The target is bacteriohemerythrin from Dechloromonas: MTEQVVVPLTGIEEIDQQHTQLVKCLDDLQDYIGSSYGFAAGFTALNTLMDYTRFHFAFEEQLLGQWNYPHLDNHIAEHKAIADDVAALWDGIEAGQEIDEKMVQTIRGWILDHIKAEDLQYANFLADSALP

The starting binder is an antibody Fv: VH: EVQLQESGPSLVKPSQTLSLTCSVTGDSITRNLWSWIRKFPGNKLEYMGYIFNPANIAYHPSLKSRISITRDTSKNQYYLQLNSVTTEDTATYYCASFLGDVWGAGTTVTVSS VL: DIVLTQSPATLSVTPGDSVSLSCRASQSVRSYLHWYQQKSHESPRLLIKYATTLESGIPSRFSGSGSGTDFTLSINSVETEDFGMYFCQQLLSDVVTFGGGTKLEIK

Structure prediction before any mutation:
Amino acid sequence: MTEQVVVPLTGIEEIDQQHTQLVKCLDDLQDYIGSSYGFAAGFTALNTLMDYTRFHFAFEEQLLGQWNYPHLDNHIAEHKAIADDVAALWDGIEAGQEIDEKMVQTIRGWILDHIKAEDLQYANFLADSALP
Amino acid sequence: EVQLQESGPSLVKPSQTLSLTCSVTGDSITRNLWSWIRKFPGNKLEYMGYIFNPANIAYHPSLKSRISITRDTSKNQYYLQLNSVTTEDTATYYCASFLGDVWGAGTTVTVSS
Amino acid sequence: DIVLTQSPATLSVTPGDSVSLSCRASQSVRSYLHWYQQKSHESPRLLIKYATTLESGIPSRFSGSGSGTDFTLSINSVETEDFGMYFCQQLLSDVVTFGGGTKLEIK
């Protein structure tokens, strides 16, 4: 049963659209699990997710910088930690580790927990700042 | 920007081995799956195979007995070797990213006595 | 092997016509189907990825639909630059396959 992961809306249209696309990329990677598809299908789903994640993180950092978000450095550090963790998974795959359920659930946790915890924080900051 | 360039002979004799090189610039070859694809006279495409790393290579079943795809990460190149060629192997050979967003210009190989 | 059957083999049209090209898979490929254009003396160009997603830089008159076994590439108001070969490709299996192609030509 595919329980739809509902990511809280930030109220920032471009960010909310990108979060929707990230969830789609995560769902596509999850759909690889339990399939009889070959290595290339799993690699493609993972690579697509990673490319979009890098795009999204860069967009957020630029946007929050323009708004002088006071916790921007912590947000960038979280992005870098996720990127480093994903890079380590790529090293494992290059060395022969399978793209399996455990790996997919780990990646989902990193990205969805980040979105729910860290991105909601800046959305709340922006809402509060508009109401001084 | 990622770019691909095929190189190798334009003429190979029957029963010999066809060897082609794909030079990749603009990214590391360890970051993607890389394909060899050929186009026959008559506009038919055949996917020949891909390589990610030595443990993750796939070949078209009709070619499996005579094809080898390898890479050299220090040169950022990957290679096609097709053994025991016949005139039916005359085609334009392309290197491409697996997802098909980047292609080389292609190299025409004729197999003839 | 997953066989992709493209129809029609040749489609003759006048610029400005809207057309649909069919690709049918011998078994489900889900949405793992790409569409390519290849003009004379050129390398293939990716048009549609994952059945429905328009590749960056491709004109919006191109669109893809379908999933599973039945896929369609649509061209709304064909332009003279659109004439050439069109191929579908499935990438669900490690044995990747192309369709036989559809030639789009001027009437």
């Amino acid at each position: 049963m595919t329980e739809q992961v509902v990511v809280p809306l930030t109220g920032i249209e471009e960010i909310d659209q990108q979060h929707t696309q990230l969830v789609k990329c995560l769902d596509d990677l999850q759909d690889y699990i339990g399939s009889s598809y070959g290595f290339a299908a799993g690699f493609t789903a993972l690579n697509t997710l990673m490319d979009y994640t890098r795009f999204h993180f860069a967009f957020e950092e630029q946007l929050l910088g323009q708004w002088n978000y006071p916790h921007l450095d912590n947000h960038i550090a979280e992005h870098k930690a996720i990127a480093d963790d994903v890079a380590a998974l790529w090293d494992g795959i290059e060395a022969g580790q399978e793209i399996d359920e455990k790996m997919v659930q780990t990646i989902r946790g990193w990205i969805l927990d980040h979105i729910k915890a860290e991105d909601l924080q800046y959305a709340n900051f922006l809402a509060d700042s508009a109401l001084p | 920007e990622v770019q691909l360039q095929e190189s190798g002979p334009s003429l190979v004799k029957p029963s010999q081995t066809l060897s082609l090189t794909c030079s990749v610039t603009g990214d590391s070859i360890t970051r993607n799956l890389w394909s060899w694809i050929r186009k026959f006279p008559g506009n038919k495409l055949e996917y020949m195979g891909y390589i990610f790393n030595p443990a993750n290579i796939a070949y078209h079943p009709s070619l499996k007995s005579r094809i080898s795809i390898t890479r050299d990460t220090s040169k950022n190149q990957y290679y096609l070797q097709l053994n025991s060629v016949t005139t039916e192997d005359t085609a334009t050979y392309y290197c491409a990213s697996f997802l098909g967003d980047v292609w080389g210009a292609g190299t025409t190989v004729t197999v003839s006595s | 092997d997953i066989v992709l059957t493209q129809s029609p083999a040749t489609l003759s049209v006048t610029p400005g016509d809207s057309v649909s090209l069919s690709c049918r898979a011998s078994q489900s490929v889900r949405s793992y189907l790409h569409w390519y254009q290849q003009k004379s003396h050129e390398s293939p160009r990716l048009l549609i990825k994952y059945a429905t997603t328009l590749e960056s830089g491709i004109p919006s008159r191109f669109s893809g639909s379908g999933s599973g076994t039945d896929f369609t590439l649509s061209i709304n108001s064909v332009e003279t630059e659109d004439f050439g070969m069109y191929f579908c490709q499935q990438l669900l299996s490690d044995v990747v396959t192309f369709g036989g192609g559809t030639k789009l030509e001027i009437k």

The site centers on target F39, A40 and F43, a hydrophobic helical patch flanked by the Y37–G38 loop and an acidic stretch around E94. Heavy L33 and F52 cover the patch, while light D94 hydrogen-bonds to its backbone.

Antibody residues are marked heavy or light and numbered sequentially along each chain. All structures and outcomes here are computed, and none has been checked by experiment.

## Candidate 1: heavy 98, light 30

Heavy F98N with light R30V leaves predicted affinity about level, so the start remains the parent. Heavy 98 trades contact with target A40 for a hydrogen bond to N47. Light 30 gives up its salt bridge to target D31 and only grazes Y37. Gains and losses may cancel.

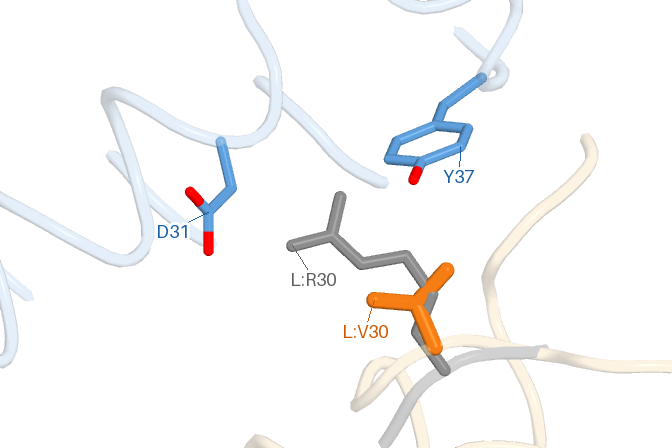
Light R30V near target D31 and Y37, with the old side chain gray, the new one orange and target residues blue. Here and below, any dashes link polar atoms that lie close in one sampled model; the description keeps to bonds found in a majority of the models.

## Candidate 2: heavy 56, light 91

Heavy N56R with light L91Y is predicted to improve binding, and this becomes the parent. The arginine stays against target F39 and adds a salt bridge to E98. The tyrosine reaches target A41 and T44, where leucine made no lasting contact. Charge pairing, extra coverage or both could be responsible.

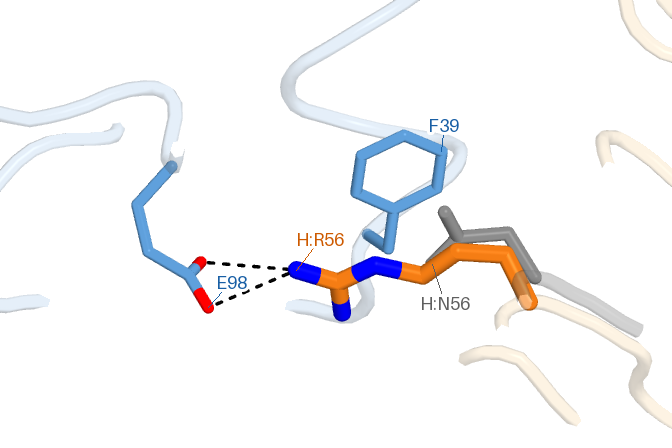
Heavy N56R beside target F39 and E98.

## Candidate 3: heavy 52 and 56

Heavy F52W plus heavy R56M ranks worse. Tryptophan meets the same target residues as phenylalanine, while neutral methionine keeps target F39 but cannot pair with E98. Heavy N53 also loses its hydrogen bond to the target E94 backbone. The missing polar contacts are a plausible cause.

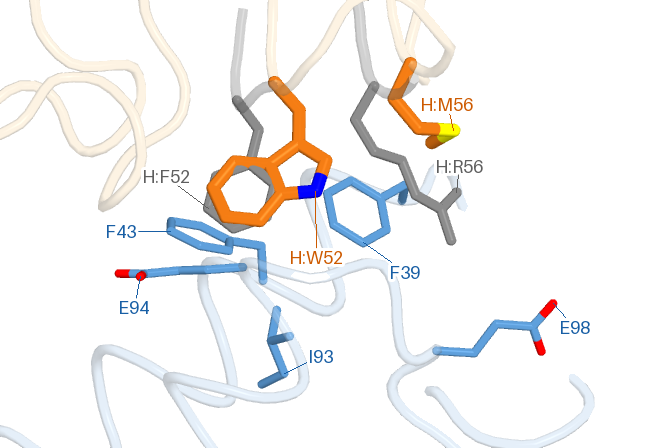
Heavy F52W and R56M with target F39, F43, I93, E94 and E98.

## Candidate 4: light 96

Light V96I alone brings a predicted gain and is carried forward. Isoleucine just reaches target A40, whereas valine had no steady partner. So faint a touch suggests an indirect benefit: heavy R31 takes over a salt bridge to target E94 from heavy R71, and heavy L99 settles against target F43.

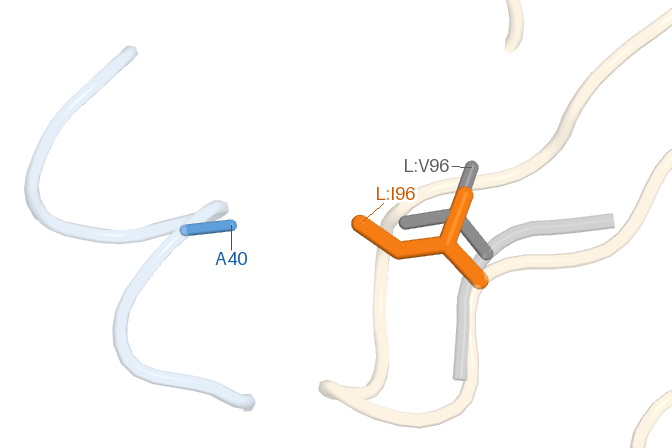
Light V96I beside target A40.

## Candidate 5: heavy 31, 32 and 33

With heavy R31I, N32W and L33I, predicted affinity is lower. Tryptophan builds a marginal touch into contact with target F43 and N47, and heavy 33 keeps its partners. Heavy 31, however, loses its salt bridges to target D91 and E94, which may outweigh the added packing.

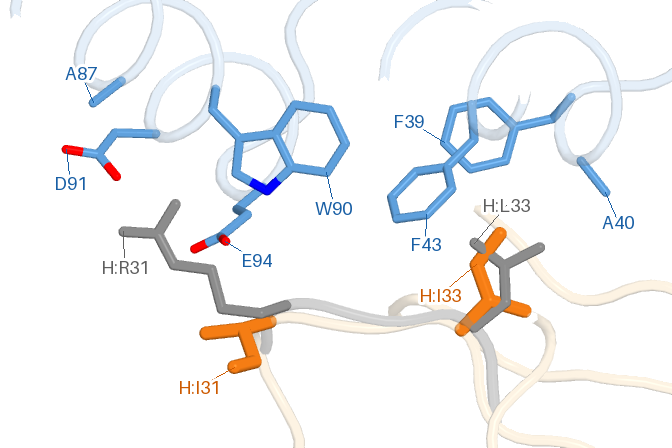
Heavy L33I and R31I with target F39, A40, F43, D91 and E94.

## Candidate 6: heavy 99

Heavy L99V ranks about the same and is not kept. The shorter valine lets go of target T44 but holds F43 and N47, so leucine's extra reach seems dispensable.

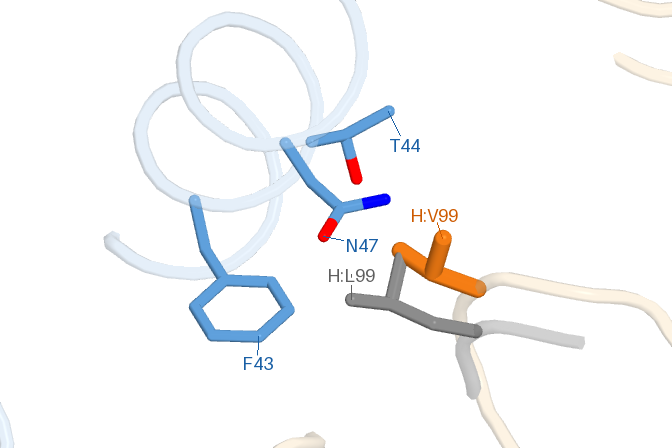
Heavy L99V with target F43, T44 and N47.

## Candidate 7: heavy 33 and 52, light 50

Heavy L33I, heavy F52L and light Y50N produce a large predicted loss. Phenylalanine at heavy 52 spans target F39, F43, I93 and E94, but leucine retains only F39. Heavy 33 leaves target A40, light 50 loses a hydrogen bond to target D28, and heavy R31's salt bridges disappear. A thinner hydrophobic center probably contributes.

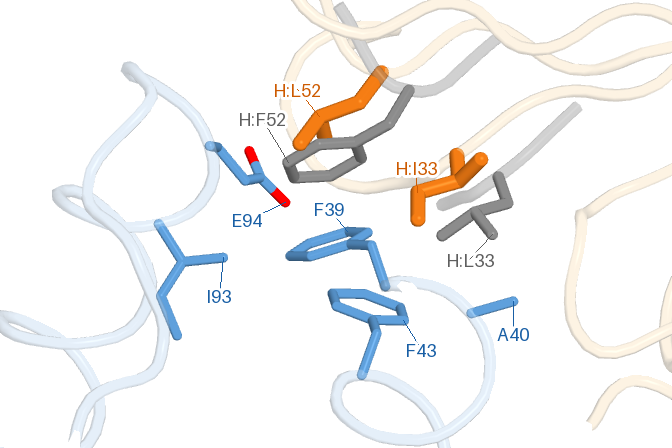
Heavy F52L and L33I with target F39, A40, F43, I93 and E94.

## Candidate 8: heavy 30 and 31

Heavy T30R with heavy R31K makes no clear predicted difference, and the parent stands. Heavy 30 still lies against target E94 but no longer hydrogen-bonds to it, and lysine fails to reproduce the salt bridges to target D91 and E94. The contacts don't explain why this is tolerated.

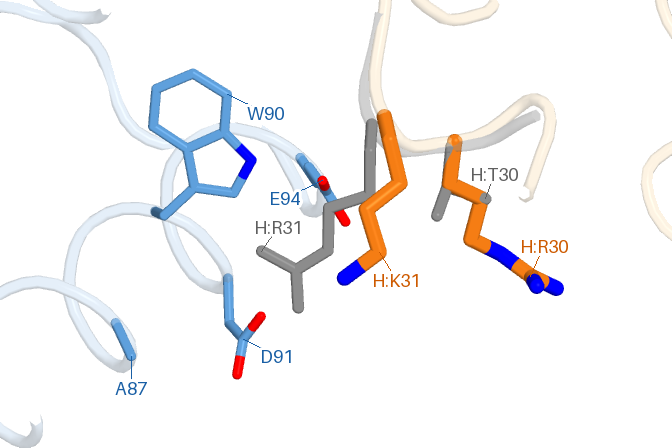
Heavy R31K and T30R near target W90, D91 and E94.

## Candidate 9: heavy 33 and 50, light 32

Heavy L33M, heavy Y50F and light Y32W are together predicted to impair binding. The heavy positions keep their partners, while light 32 spreads from target A41 onto D28, Y37 and A45. Heavy R71 replaces heavy R31 in pairing with target E94. Broader contact is not enough, and no culprit stands out.

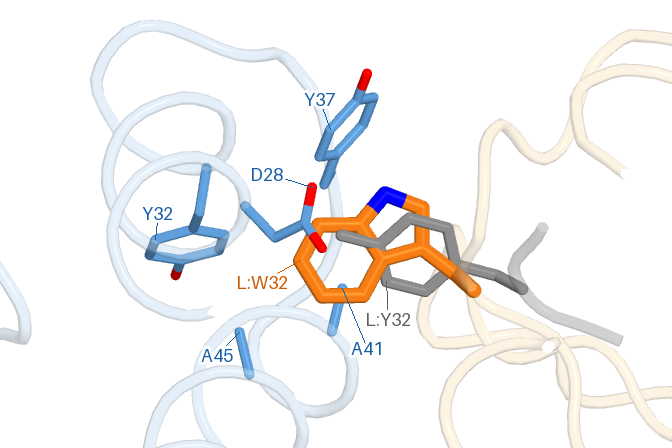
Light Y32W among target D28, Y37, A41 and A45.

## Candidate 10: heavy 30 and 99, light 30

Predicted affinity is higher with heavy T30R, heavy L99V and light R30I, and all three enter the parent. Heavy 30 exchanges its hydrogen bond to target E94 for a salt bridge. Heavy R71 joins it there, while heavy R31 keeps only target D91. The valine again releases target T44, and light 30 sheds its polar bonds to target D31 and Y37 but still rests on the tyrosine.

Heavy L99V was neutral alone, so the gain may come from the rearranged arginines, the nonpolar contact with target Y37, or the combination.

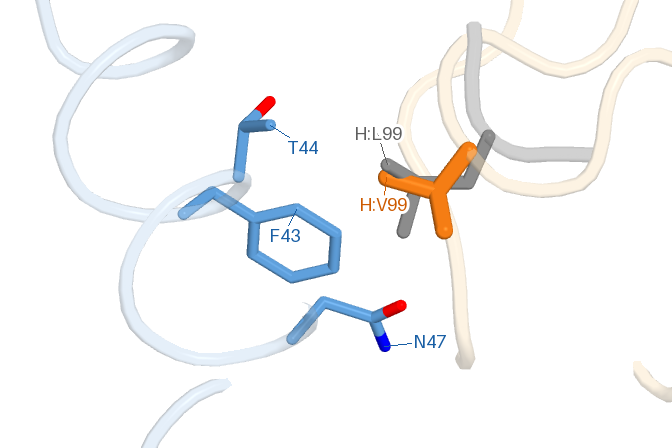
Heavy L99V beside target F43, T44 and N47.

## Candidate 11: heavy 53 and 56

Heavy N53K with heavy R56F gives a predicted loss. Lysine only skims target residues 93–96, dropping asparagine's hydrogen bond to the E94 backbone. Phenylalanine keeps target F39 but forfeits the E98 salt bridge. Candidate 3 loses these same bonds, suggesting that at least one matters.

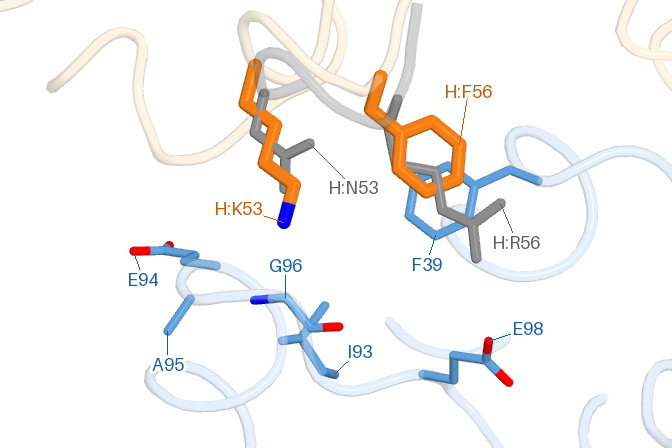
Heavy N53K and R56F with target F39, E94 and E98.

## Candidate 12: heavy 99, light 92

Heavy V99P plus light L92Y ranks far worse. Proline withdraws from target F43, scarcely reaches N47 and may constrain its own loop unfavorably. Tyrosine preserves leucine's contact with target Y37 and backbone hydrogen bond to G38, though its bulk could also carry a cost.

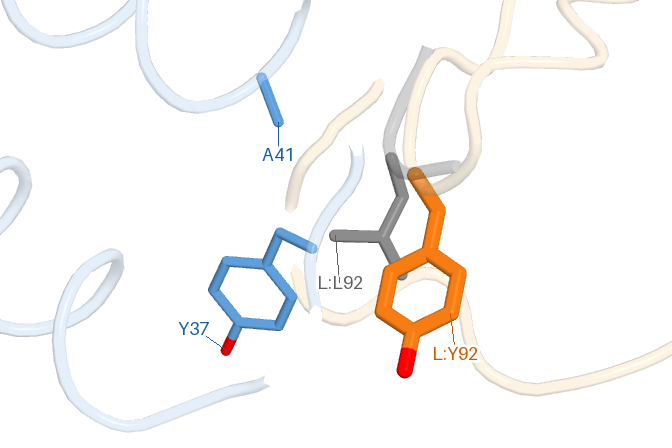
Light L92Y near target Y37 and A41.

## Candidate 13: heavy 56 and 98

Heavy R56L and F98I are predicted to impair binding severely. Isoleucine keeps target A40 and adds F43, but leucine holds target F39 without the E98 salt bridge. Light D94 also loses its packing against target F39. The lost charge pair is again a suspect, perhaps compounded by removing the ring at heavy 98.

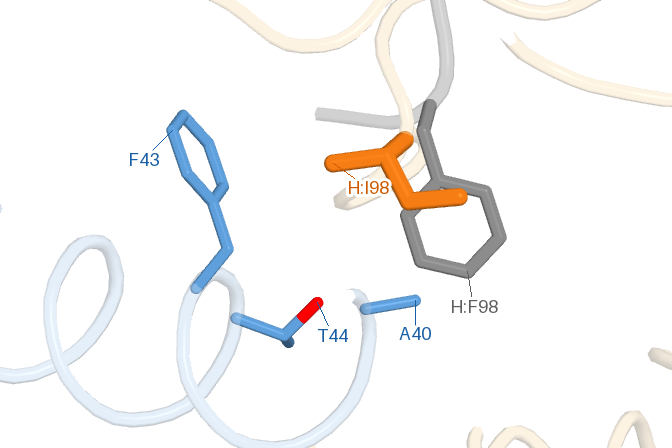
Heavy F98I with target A40, F43 and T44.

## Candidate 14: heavy 53 and 98, light 93

Predicted affinity is much lower with heavy N53Q, heavy F98Y and light S93G. They keep their respective contacts with target E94, A40 and, faintly, G38. Elsewhere, heavy V99 leaves target F43 and N47, and light D94 loosens against target F39. Larger side chains or a more flexible glycine may be disturbing neighbors.

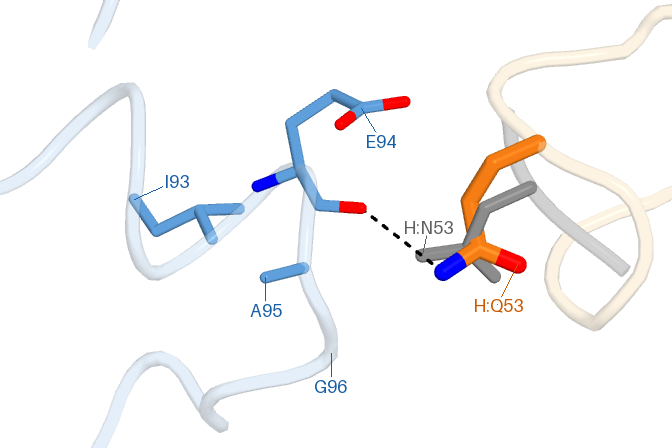
Heavy N53Q beside target I93, E94, A95 and G96.

## Candidate 15: heavy 31, light 92 and 96

Combining heavy R31I with light L92Y and I96L yields a predicted loss. Heavy 31 swaps its salt bridge to target D91 for nonpolar contact with F43, W90 and E94. The light positions keep their partners, but heavy Y50 and F98 come away from target A40. Either change could hurt.

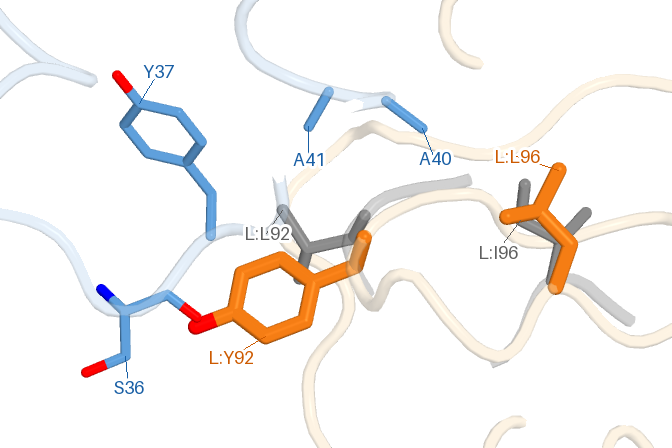
Light L92Y and I96L with target S36, Y37, A40 and A41.

## Candidate 16: light 50

Light Y50F, on its own, ranks worse. The ring goes from brushing target D28 to lying against it. Tyrosine's hydroxyl, which hydrogen-bonds to that aspartate in an earlier parent, probably suits a carboxylate better than a bare ring does.

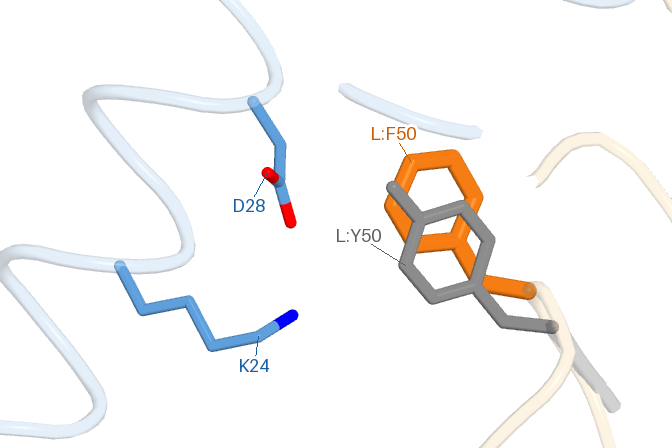
Light Y50F near target K24 and D28.

## What the predictions favor

Candidate 10 is the best design and ranks far better than the start, with a confidently predicted interface. It carries heavy T30R, N56R and L99V, and light R30I, L91Y and V96I.

Its sequence is: VH: EVQLQESGPSLVKPSQTLSLTCSVTGDSIRRNLWSWIRKFPGNKLEYMGYIFNPARIAYHPSLKSRISITRDTSKNQYYLQLNSVTTEDTATYYCASFVGDVWGAGTTVTVSS VL: DIVLTQSPATLSVTPGDSVSLSCRASQSVISYLHWYQQKSHESPRLLIKYATTLESGIPSRFSGSGSGTDFTLSINSVETEDFGMYFCQQYLSDVITFGGGTKLEIK

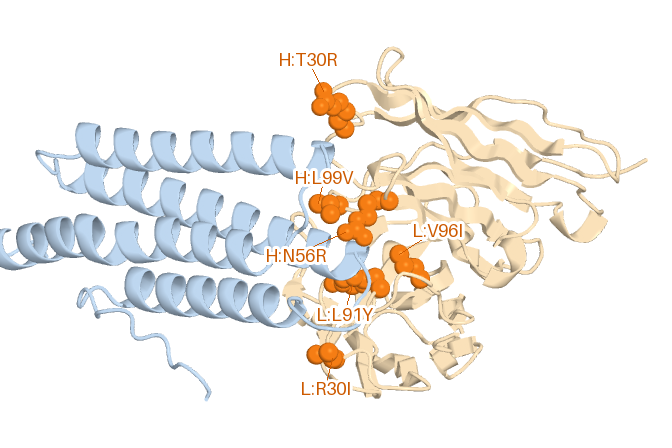
The final complex, with the target pale blue, the binder pale orange and side chains that differ from the start as orange spheres.

The predictions favor close hydrophobic cover over target F39, A40 and F43: aromatic rings at heavy 50, 52 and 98, leucine at heavy 33, and valine or leucine at heavy 99. Light Y91 extends the cover to target A41 and T44, light I30 and L92 meet target Y37, and isoleucine outperforms valine at light 96.

Around that center, they favor arginines at heavy 30, 31 and 56, facing target E94, D91 and E98 respectively. Short polar side chains at heavy 53 and light 94 hold the target backbone, and light 50 does better with its hydroxyl.

Most mutations come in groups, so individual blame is tentative. Still, every candidate that puts a hydrophobic residue at heavy 31 or 56, replaces heavy L33, F52 or N53, or introduces heavy P99 or light Y92 is predicted to bind less well, making these the changes to avoid.